# Side-chain swaps in a minibinder against a ThuA domain protein

The target was a bacterial ThuA domain-containing protein. Its binding site, made mostly of loops, combined an aromatic patch with several charged side chains.

Target sequence: MPAAKQKRILLLYGGWRGHSPKRFADFALTKLLTEYDVTCSESLRALRRPYLDGFECLLPIWTFGKLSDKQQNALLEAVAGGLGYVGWHGNASSFLECRPHKFMLGGQFVGHPGGNHIKYPVRFLNNDPLVKGLKDVTVRSEQYYLLVDPAVKVLAASPMHGGDQRWLKGVTMPMAWKKKWGRGRVFYCALGHTVDVLDTPPVTTLLKRALAWACRNSSQKF

Starting 66-residue minibinder: GEEALERFLERLAESMLRLFMQFYQFNRSPNDTAEDMLRQLREFLEMNEEYMEDAFQEFLEEERER

Structure prediction before any mutation:
Amino acid sequence: MPAAKQKRILLLYGGWRGHSPKRFADFALTKLLTEYDVTCSESLRALRRPYLDGFECLLPIWTFGKLSDKQQNALLEAVAGGLGYVGWHGNASSFLECRPHKFMLGGQFVGHPGGNHIKYPVRFLNNDPLVKGLKDVTVRSEQYYLLVDPAVKVLAASPMHGGDQRWLKGVTMPMAWKKKWGRGRVFYCALGHTVDVLDTPPVTTLLKRALAWACRNSSQKF
Amino acid sequence: GEEALERFLERLAESMLRLFMQFYQFNRSPNDTAEDMLRQLREFLEMNEEYMEDAFQEFLEEERER
């Protein structure tokens, strides 16, 4: 009797060197993806159909970049057709000229007031199996200010420090969420300027849960 | 022809300029030196090299089929 097949993940990494895509890919491979059948690619040419249709989830570690029309259509249609999408941090700035990617992701990066070393709490809302039982964490990193789609289900939030933007202080900022794109399950976490932020146990657990939840034909409810 | 190539290059240049300005806005520092700016330009070009190559190849294929 053949063993049950592992779910297939496409780990796509590249783009801006400032977010250390190779280092994050190594983190994902060793800490998040050990139970999966992983294919790695460093090229946006992987964003094509039917190639994407052979995977259960896409994990893109990619900030900025530009998609051809064929690539953007393939990505959006593959996710709408059921491909999972799990992204973090710089994905809120991926493919800036692809407006439908912003719709699919559910948010857009604006800035990180206060710079790279803001100490702030991240509070898990205990409103979903993805975050059930997770302890709040405190991180020292960039704190993203995001414009967020009202359609998302917020899973974690943080009060903005605001930096020099005094009117932003205290604004409740969604820091992780899920949503649908057609039949596709989309997860985003704003954390992850450096690997150590994601390699924080409650955050690592959230990412593992998100990957299992997002995979095509997951038995988990939305 | 030459007119088609010029229109393609203008469209590509406009897209790349728009993208570069977005990239630069996020990465600039008040104390950027000329070396810092050149590094940012190099990073930008490297990130988008594949896109530009593919776009140009597609243009050439379309011109052959005319």

The binder's first helix lay against the target's Trp16, Phe64, Lys66 and Glu97, while its second helix also reached the target's Arg17 and Arg45. All structures and outcomes here were computed, and none was confirmed by experiment. Each trial was made on, and compared with, the best design so far, called the current lead. Swapped residues always belong to the binder.

## Trial 1: aspartate in place of Glu50

Glu50, on the second helix, hydrogen-bonded to the target's Ser43 and Leu44 backbone and formed a salt bridge with its Arg45. The variant underperformed in silico and was dropped.

Asp50 kept the salt bridge but lost the hydrogen bonds, and binder Met47 came away from target Phe64. Aspartate is one carbon shorter, so the position probably needed reach as well as charge.

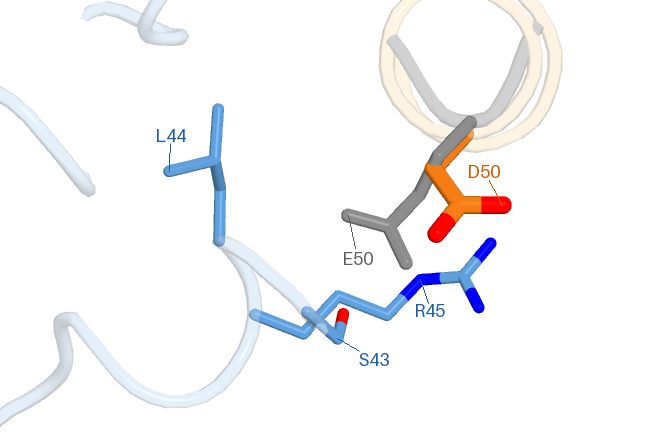
Aspartate in place of Glu50 near target Ser43, Leu44 and Arg45, with the old side chain gray, the new one orange and target residues blue. Each close-up shows one of several predicted models, with close polar atoms joined by dashes; the text counts only contacts that most of the models share.

## Trial 2: glutamate in place of Leu19, isoleucine in place of Met47, serine in place of Asn48, phenylalanine in place of Tyr51

Leu19 rested on the target's Lys66 and Glu97, and Met47 on its Gly15, Trp16 and Phe64. Asn48 grazed target Gly65 and Lys66, while Tyr51 lay along target Lys66, Leu67 and Ser68.

The result was a large predicted loss, with no reliable binding pose. Glu19 may have repelled target Glu97, or branched isoleucine may have fitted less well than flexible methionine, but the swaps could not be separated.

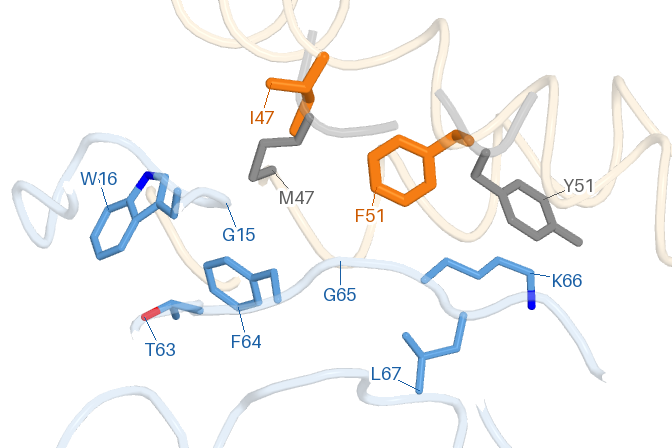
Isoleucine in place of Met47 and phenylalanine in place of Tyr51, near target Trp16, Phe64, Lys66 and Leu67.

## Trial 3: glutamate in place of Gln57

Gln57, on the second helix, had no lasting contact with the target. The predicted effect was neutral, and the starting design remained the current lead. Glu57 also stayed clear of the target, which likely explains why the added charge mattered little.

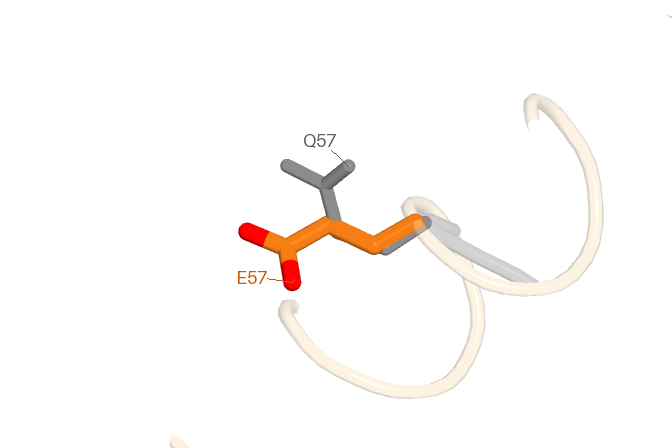
Glutamate in place of Gln57, with no target residue close enough to draw.

## Trial 4: glycine in place of Ser15, tyrosine in place of Arg18, leucine in place of Glu46, arginine in place of Glu50

Ser15 brushed the target's Lys66 and Glu97. Arg18 paired with target Glu97, though it sat near the like-charged Lys66. Glu46 and Glu50 paired with target Arg17 and Arg45, respectively.

This was a far poorer predicted binder, and it could not be placed with confidence. Stripping out salt bridges and setting a positive charge beside target Arg45 plausibly both hurt.

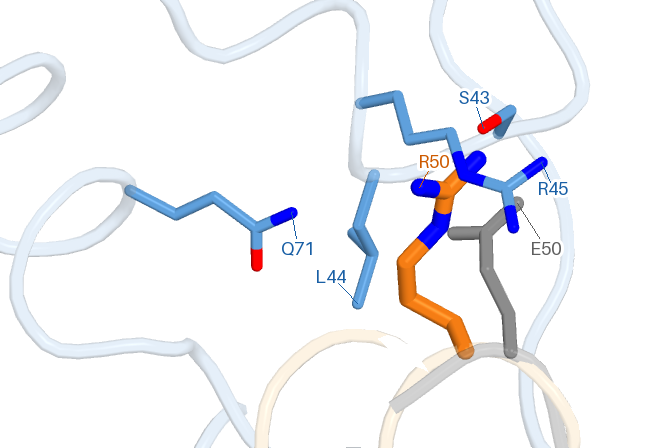
Arginine in place of Glu50, near target Ser43, Leu44, Arg45 and Gln71.

## Trial 5: tyrosine in place of Glu43

Glu43, on the second helix, made only glancing contact with the target's Trp16 and Arg17. The predicted effect was strongly negative, and no dependable pose emerged.

Such light contacts did not explain the size of the loss. The ring may have crowded the target loop, or the acid may have helped attract target Arg17.

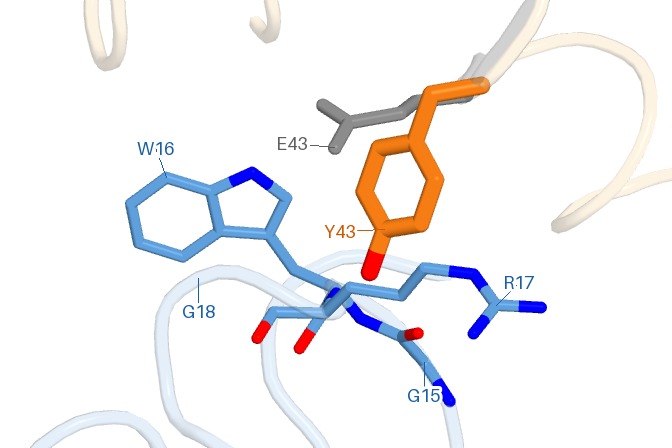
Tyrosine in place of Glu43, near target Gly15, Trp16, Arg17 and Gly18.

## Trial 6: serine in place of Leu19

Leu19, on the first helix, pressed against the target's Lys66 and Glu97. The variant outperformed the starting design in silico and became the current lead.

Ser19 hydrogen-bonded to both residues and still sat snugly against Lys66. Binder Glu43 also gained a hydrogen bond to target Trp16, and binder Asn48 to the target's Lys66 backbone. A small hydroxyl probably suited the charged pair better than a hydrocarbon, and may have let the helices settle closer.

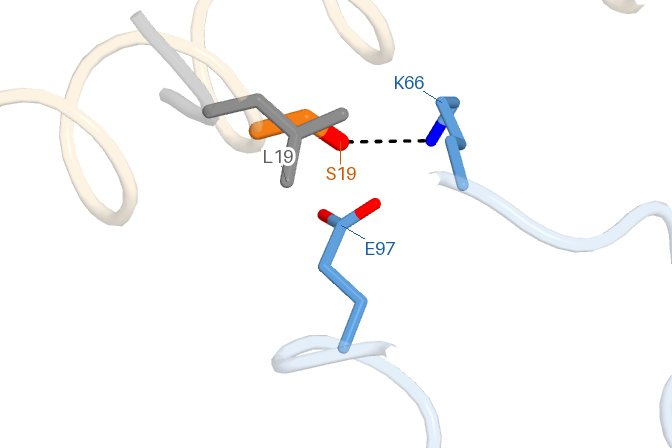
Serine in place of Leu19, near target Lys66 and Glu97.

## Trial 7: histidine in place of Arg18, tyrosine in place of Phe23, glutamine in place of Glu50, threonine in place of Glu58

Arg18 and Glu50 formed salt bridges with target Glu97 and Arg45. Phe23 leaned on target Trp16 and Phe64, and Glu58 skimmed target Lys70. The combination gave a predicted loss and was set aside.

His18 hardly reached Glu97, and Gln50 kept the hydrogen bond to target Ser43 but lost the salt bridge and the bond to target Leu44. Tyr23 preserved the aromatic contacts, Thr58 had no stable partner, and binder Asn27 replaced Glu43 in bonding to target Trp16. The missing charge pairs were the likeliest cause.

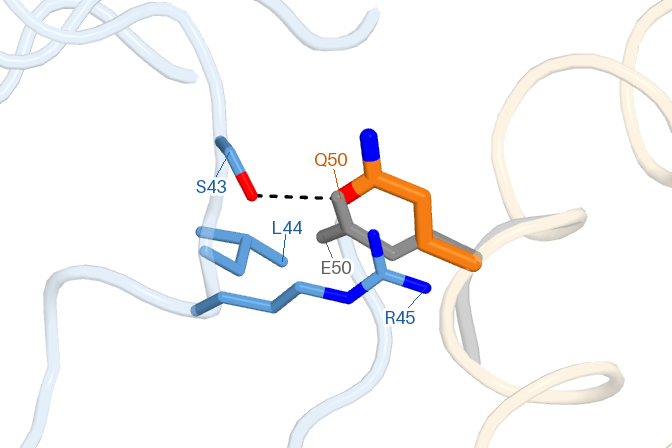
Glutamine in place of Glu50, near target Ser43, Leu44 and Arg45.

## Trial 8: valine in place of Asp54

Asp54, one helical turn beyond Glu50, also formed a salt bridge with target Arg45. The variant underperformed badly in silico, leaving its pose uncertain. Valine cannot pair with arginine and is a mediocre helix former, so the loss suggested that Arg45 needed this additional acidic partner.

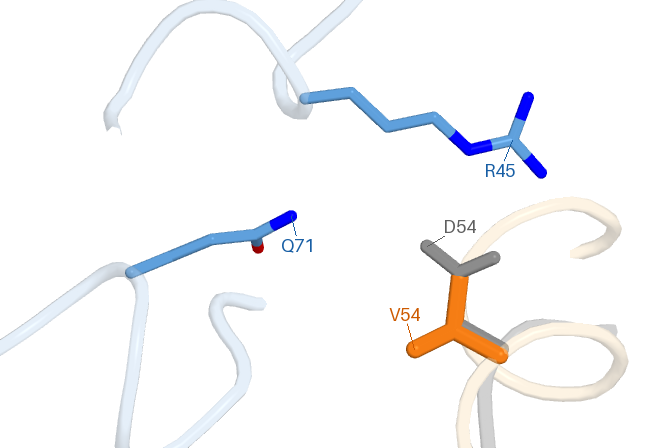
Valine in place of Asp54, near target Arg45 and Gln71.

## Trial 9: glutamate in place of Arg7

Arg7, early in the first helix, made no consistent target contact. The prediction was essentially unchanged, and the swap was not kept. Glu7 was equally remote from the interface, so even a charge reversal seemed tolerable there.

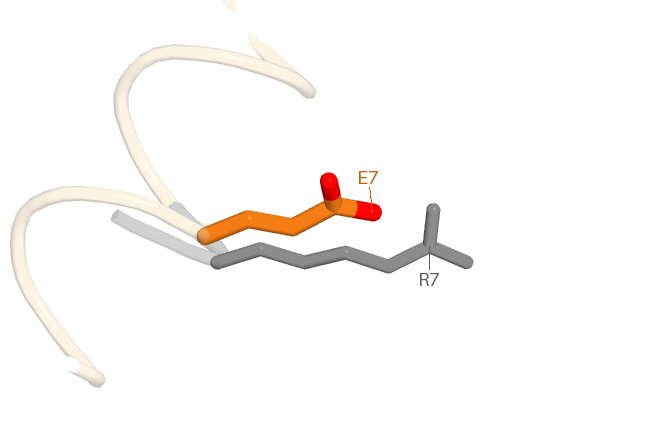
Glutamate in place of Arg7, with no target residue within drawing range.

## Trial 10: tyrosine in place of Phe23, glutamate in place of Asn27, phenylalanine in place of Asn48, leucine in place of Glu50

Phe23 and Asn27 both lay on the target's Trp16 and Phe64. Asn48 bonded to the target's Lys66 backbone, and Glu50 engaged its Ser43, Leu44 and Arg45.

A steep predicted loss followed, without a trustworthy pose. Phenylalanine and leucine could not replace the polar bonds, and a charge against the aromatic patch may have added to the cost.

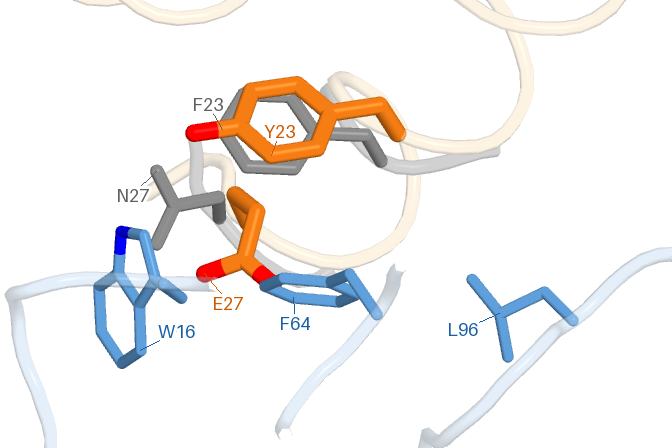
Glutamate in place of Asn27 and tyrosine in place of Phe23, near target Trp16, Phe64 and Leu96.

## Trial 11: tyrosine in place of Phe26

Phe26, on the first helix, nestled among the target's Phe64, Leu96, Phe109 and Val110. The variant performed about the same in silico, so the current lead stood.

Tyr26 gained a hydrogen bond to the target's Phe109 backbone but gave up contact with Val110. The new bond may only have repaid that loss and the cost of taking a hydroxyl out of water.

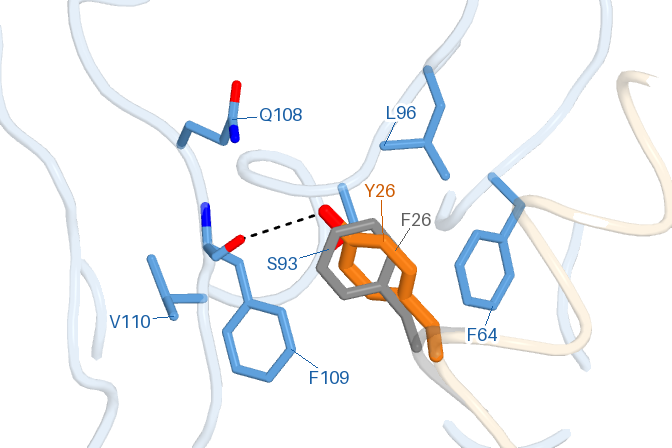
Tyrosine in place of Phe26, near target Phe64, Leu96, Phe109 and Val110.

## Trial 12: arginine in place of Ser19, lysine in place of Glu43, proline in place of Asn48, proline in place of Glu50

All four original residues made hydrogen bonds to the target: Ser19 to Lys66 and Glu97, Glu43 to Trp16, Asn48 to Lys66, and Glu50 to Ser43 and Leu44.

The predicted effect was severely negative, and the binder found no convincing placement. The prolines likely disrupted the second helix, while the new positive charges would have faced target Lys66 and Arg17.

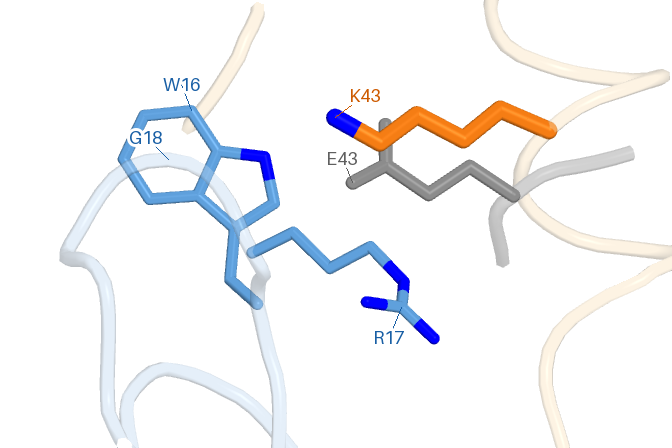
Lysine in place of Glu43, near target Trp16, Arg17 and Gly18.

## Trial 13: glutamate in place of Gln22, leucine in place of Phe23, leucine in place of Asp54, aspartate in place of Glu58

Gln22 touched target Leu96, and Phe23 covered target Trp16 and Phe64. Asp54 paired with target Arg45, while Glu58 just reached target Lys70.

The variant was a much poorer predicted binder, with an unresolved pose. Losing the acid at position 54 echoed trial 8, though losing the ring at 23 could also have contributed.

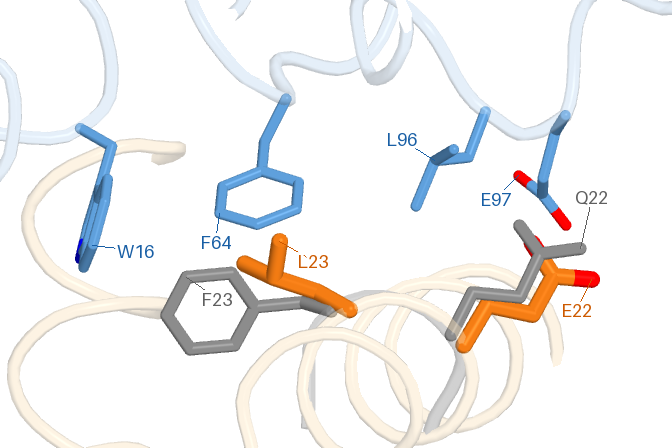
Leucine in place of Phe23 and glutamate in place of Gln22, near target Trp16, Phe64, Leu96 and Glu97.

## Trial 14: tyrosine in place of Phe23, glutamine in place of Phe26, valine in place of Asn27, leucine in place of Ala34

Phe23 and Asn27 sat on target Trp16 and Phe64, and Phe26 on target Phe64, Leu96, Phe109 and Val110. Ala34, on the second helix, was away from the interface. Together the swaps gave a predicted gain, and this variant became the current lead.

Tyr23 and Val27 kept the same partners. Gln26 let go of Val110 but added a hydrogen bond to target Ser93, and Leu34 stayed off the target. Binder Glu43 lost its bond to target Trp16. Valine may have suited the aromatic patch, and glutamine its polar rim, but no single swap could be credited.

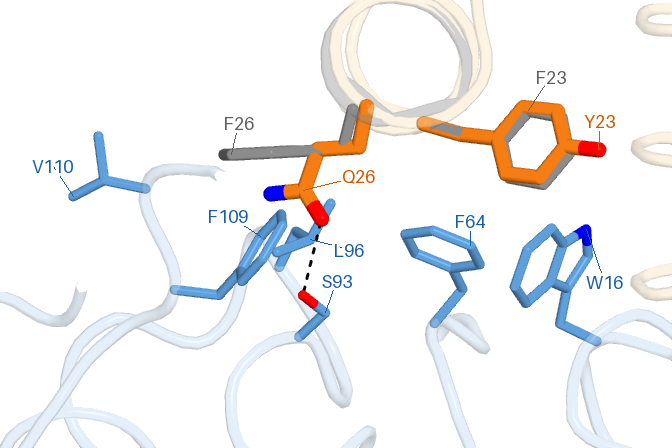
Glutamine in place of Phe26 and tyrosine in place of Phe23, near target Trp16, Phe64, Ser93 and Phe109.

## Trial 15: histidine in place of Ser15, tyrosine in place of Met16, asparagine in place of Arg18, phenylalanine in place of Met47

Ser15 hydrogen-bonded to target Lys66, against which Met16 also rested. Arg18 paired with target Glu97, and Met47 fitted against target Gly15, Trp16 and Phe64.

The variant heavily underperformed in silico and yielded no credible pose. Rigid rings may have crowded these close contacts, and asparagine could not maintain the salt bridge.

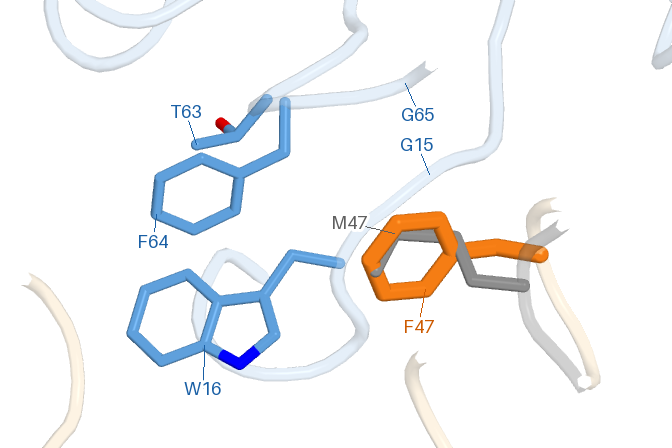
Phenylalanine in place of Met47, near target Gly15, Trp16, Thr63 and Phe64.

## Trial 16: tryptophan in place of Tyr23, isoleucine in place of Glu50, proline in place of Tyr51, aspartate in place of Glu53

Tyr23 contacted target Trp16 and Phe64, and Tyr51 the target's Lys66 to Ser68 stretch. Glu50 bound target Ser43, Leu44 and Arg45, the last of which Glu53 only brushed.

The predicted loss was large, and the pose was indeterminate. Removing Glu50's carboxylate and putting a helix-breaking proline next door were both plausible causes.

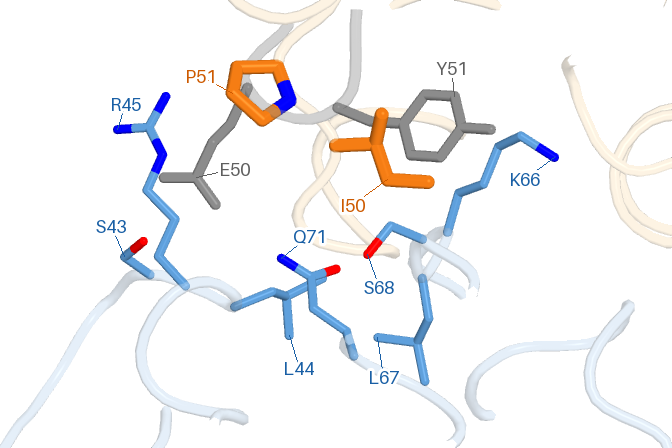
Isoleucine in place of Glu50 and proline in place of Tyr51, near target Ser43, Arg45, Lys66 and Ser68.

## Trial 17: alanine in place of Ser19, phenylalanine in place of Tyr23, phenylalanine in place of Gln26, asparagine in place of Val27

Ser19 hydrogen-bonded to target Lys66 and Glu97, and Gln26 to target Ser93. Tyr23 and Val27 covered target Trp16 and Phe64. The predicted effect was negative, and the current lead was retained.

Ala19 scarcely touched its neighbors, and the restored Phe23, Phe26 and Asn27 resumed their earlier packing without the Ser93 bond. Binder Glu43 regained its bond to target Trp16, while Glu46 lost its salt bridge to target Arg17. The missing hydroxyl, the reversions, or both could have been responsible.

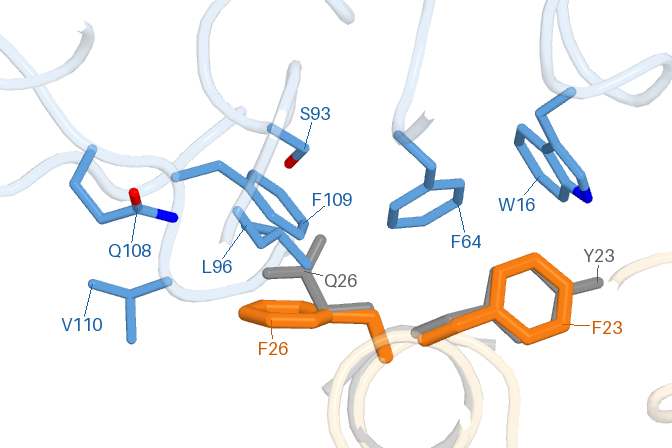
Phenylalanine in place of both Gln26 and Tyr23, near target Trp16, Phe64, Ser93 and Phe109.

## Trial 18: histidine in place of Tyr23, leucine in place of Met47, aspartate in place of Glu50, glycine in place of Tyr51

Tyr23 and Met47 shared target Trp16 and Phe64, Glu50 held target Ser43, Leu44 and Arg45, and Tyr51 lined target Lys66 to Ser68.

This was a far poorer predicted binder, with no well-defined pose. Aspartate alone had cost less in trial 1, so the other swaps probably added damage, perhaps especially glycine, which removes a side chain and loosens helices.

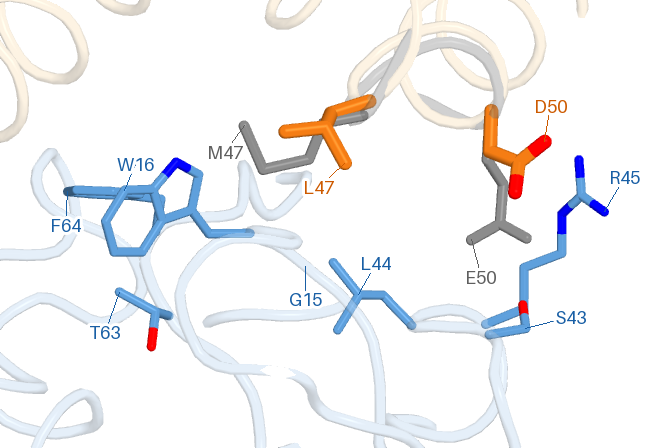
Leucine in place of Met47 and aspartate in place of Glu50, near target Trp16, Ser43, Arg45 and Phe64.

## The final design and what this target wants

The best design came from trial 14 and carried Ser19, Tyr23, Gln26, Val27 and Leu34. It far outperformed the start in silico, with a confidently predicted interface.

Final sequence: GEEALERFLERLAESMLRSFMQYYQQVRSPNDTLEDMLRQLREFLEMNEEYMEDAFQEFLEEERER

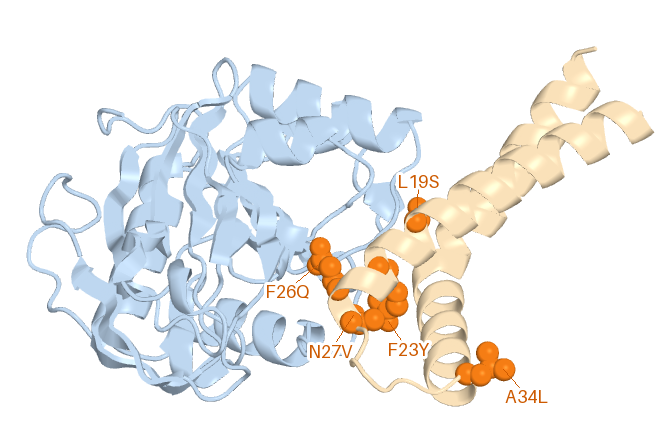
The final complex, with the target pale blue, the binder pale orange and side chains that differ from the start as orange spheres.

The predictions favored acids facing target Arg45: aspartate at binder position 54, and glutamate at 50, long enough to reach target Ser43 and Leu44 too. They also favored a small hydrogen-bonding serine at 19, between target Lys66 and Glu97.

Against target Trp16 and Phe64, the best predicted arrangement used an aromatic ring at binder position 23, valine at 27 and methionine at 47, with glutamine at 26 reaching target Ser93. Binder Arg18, Glu46, Asn48 and Tyr51 completed the main contacts. All of these were changed only in combinations, apart from a neutral tyrosine at 26, so their individual importance remained uncertain.

The predictions argued against shortening or neutralizing the acid at 50, removing the one at 54, or putting tyrosine at 43. Prolines in the second helix appeared only in combinations with large predicted losses, and changing the charge at positions 7 and 57, away from the interface, offered no predicted gain.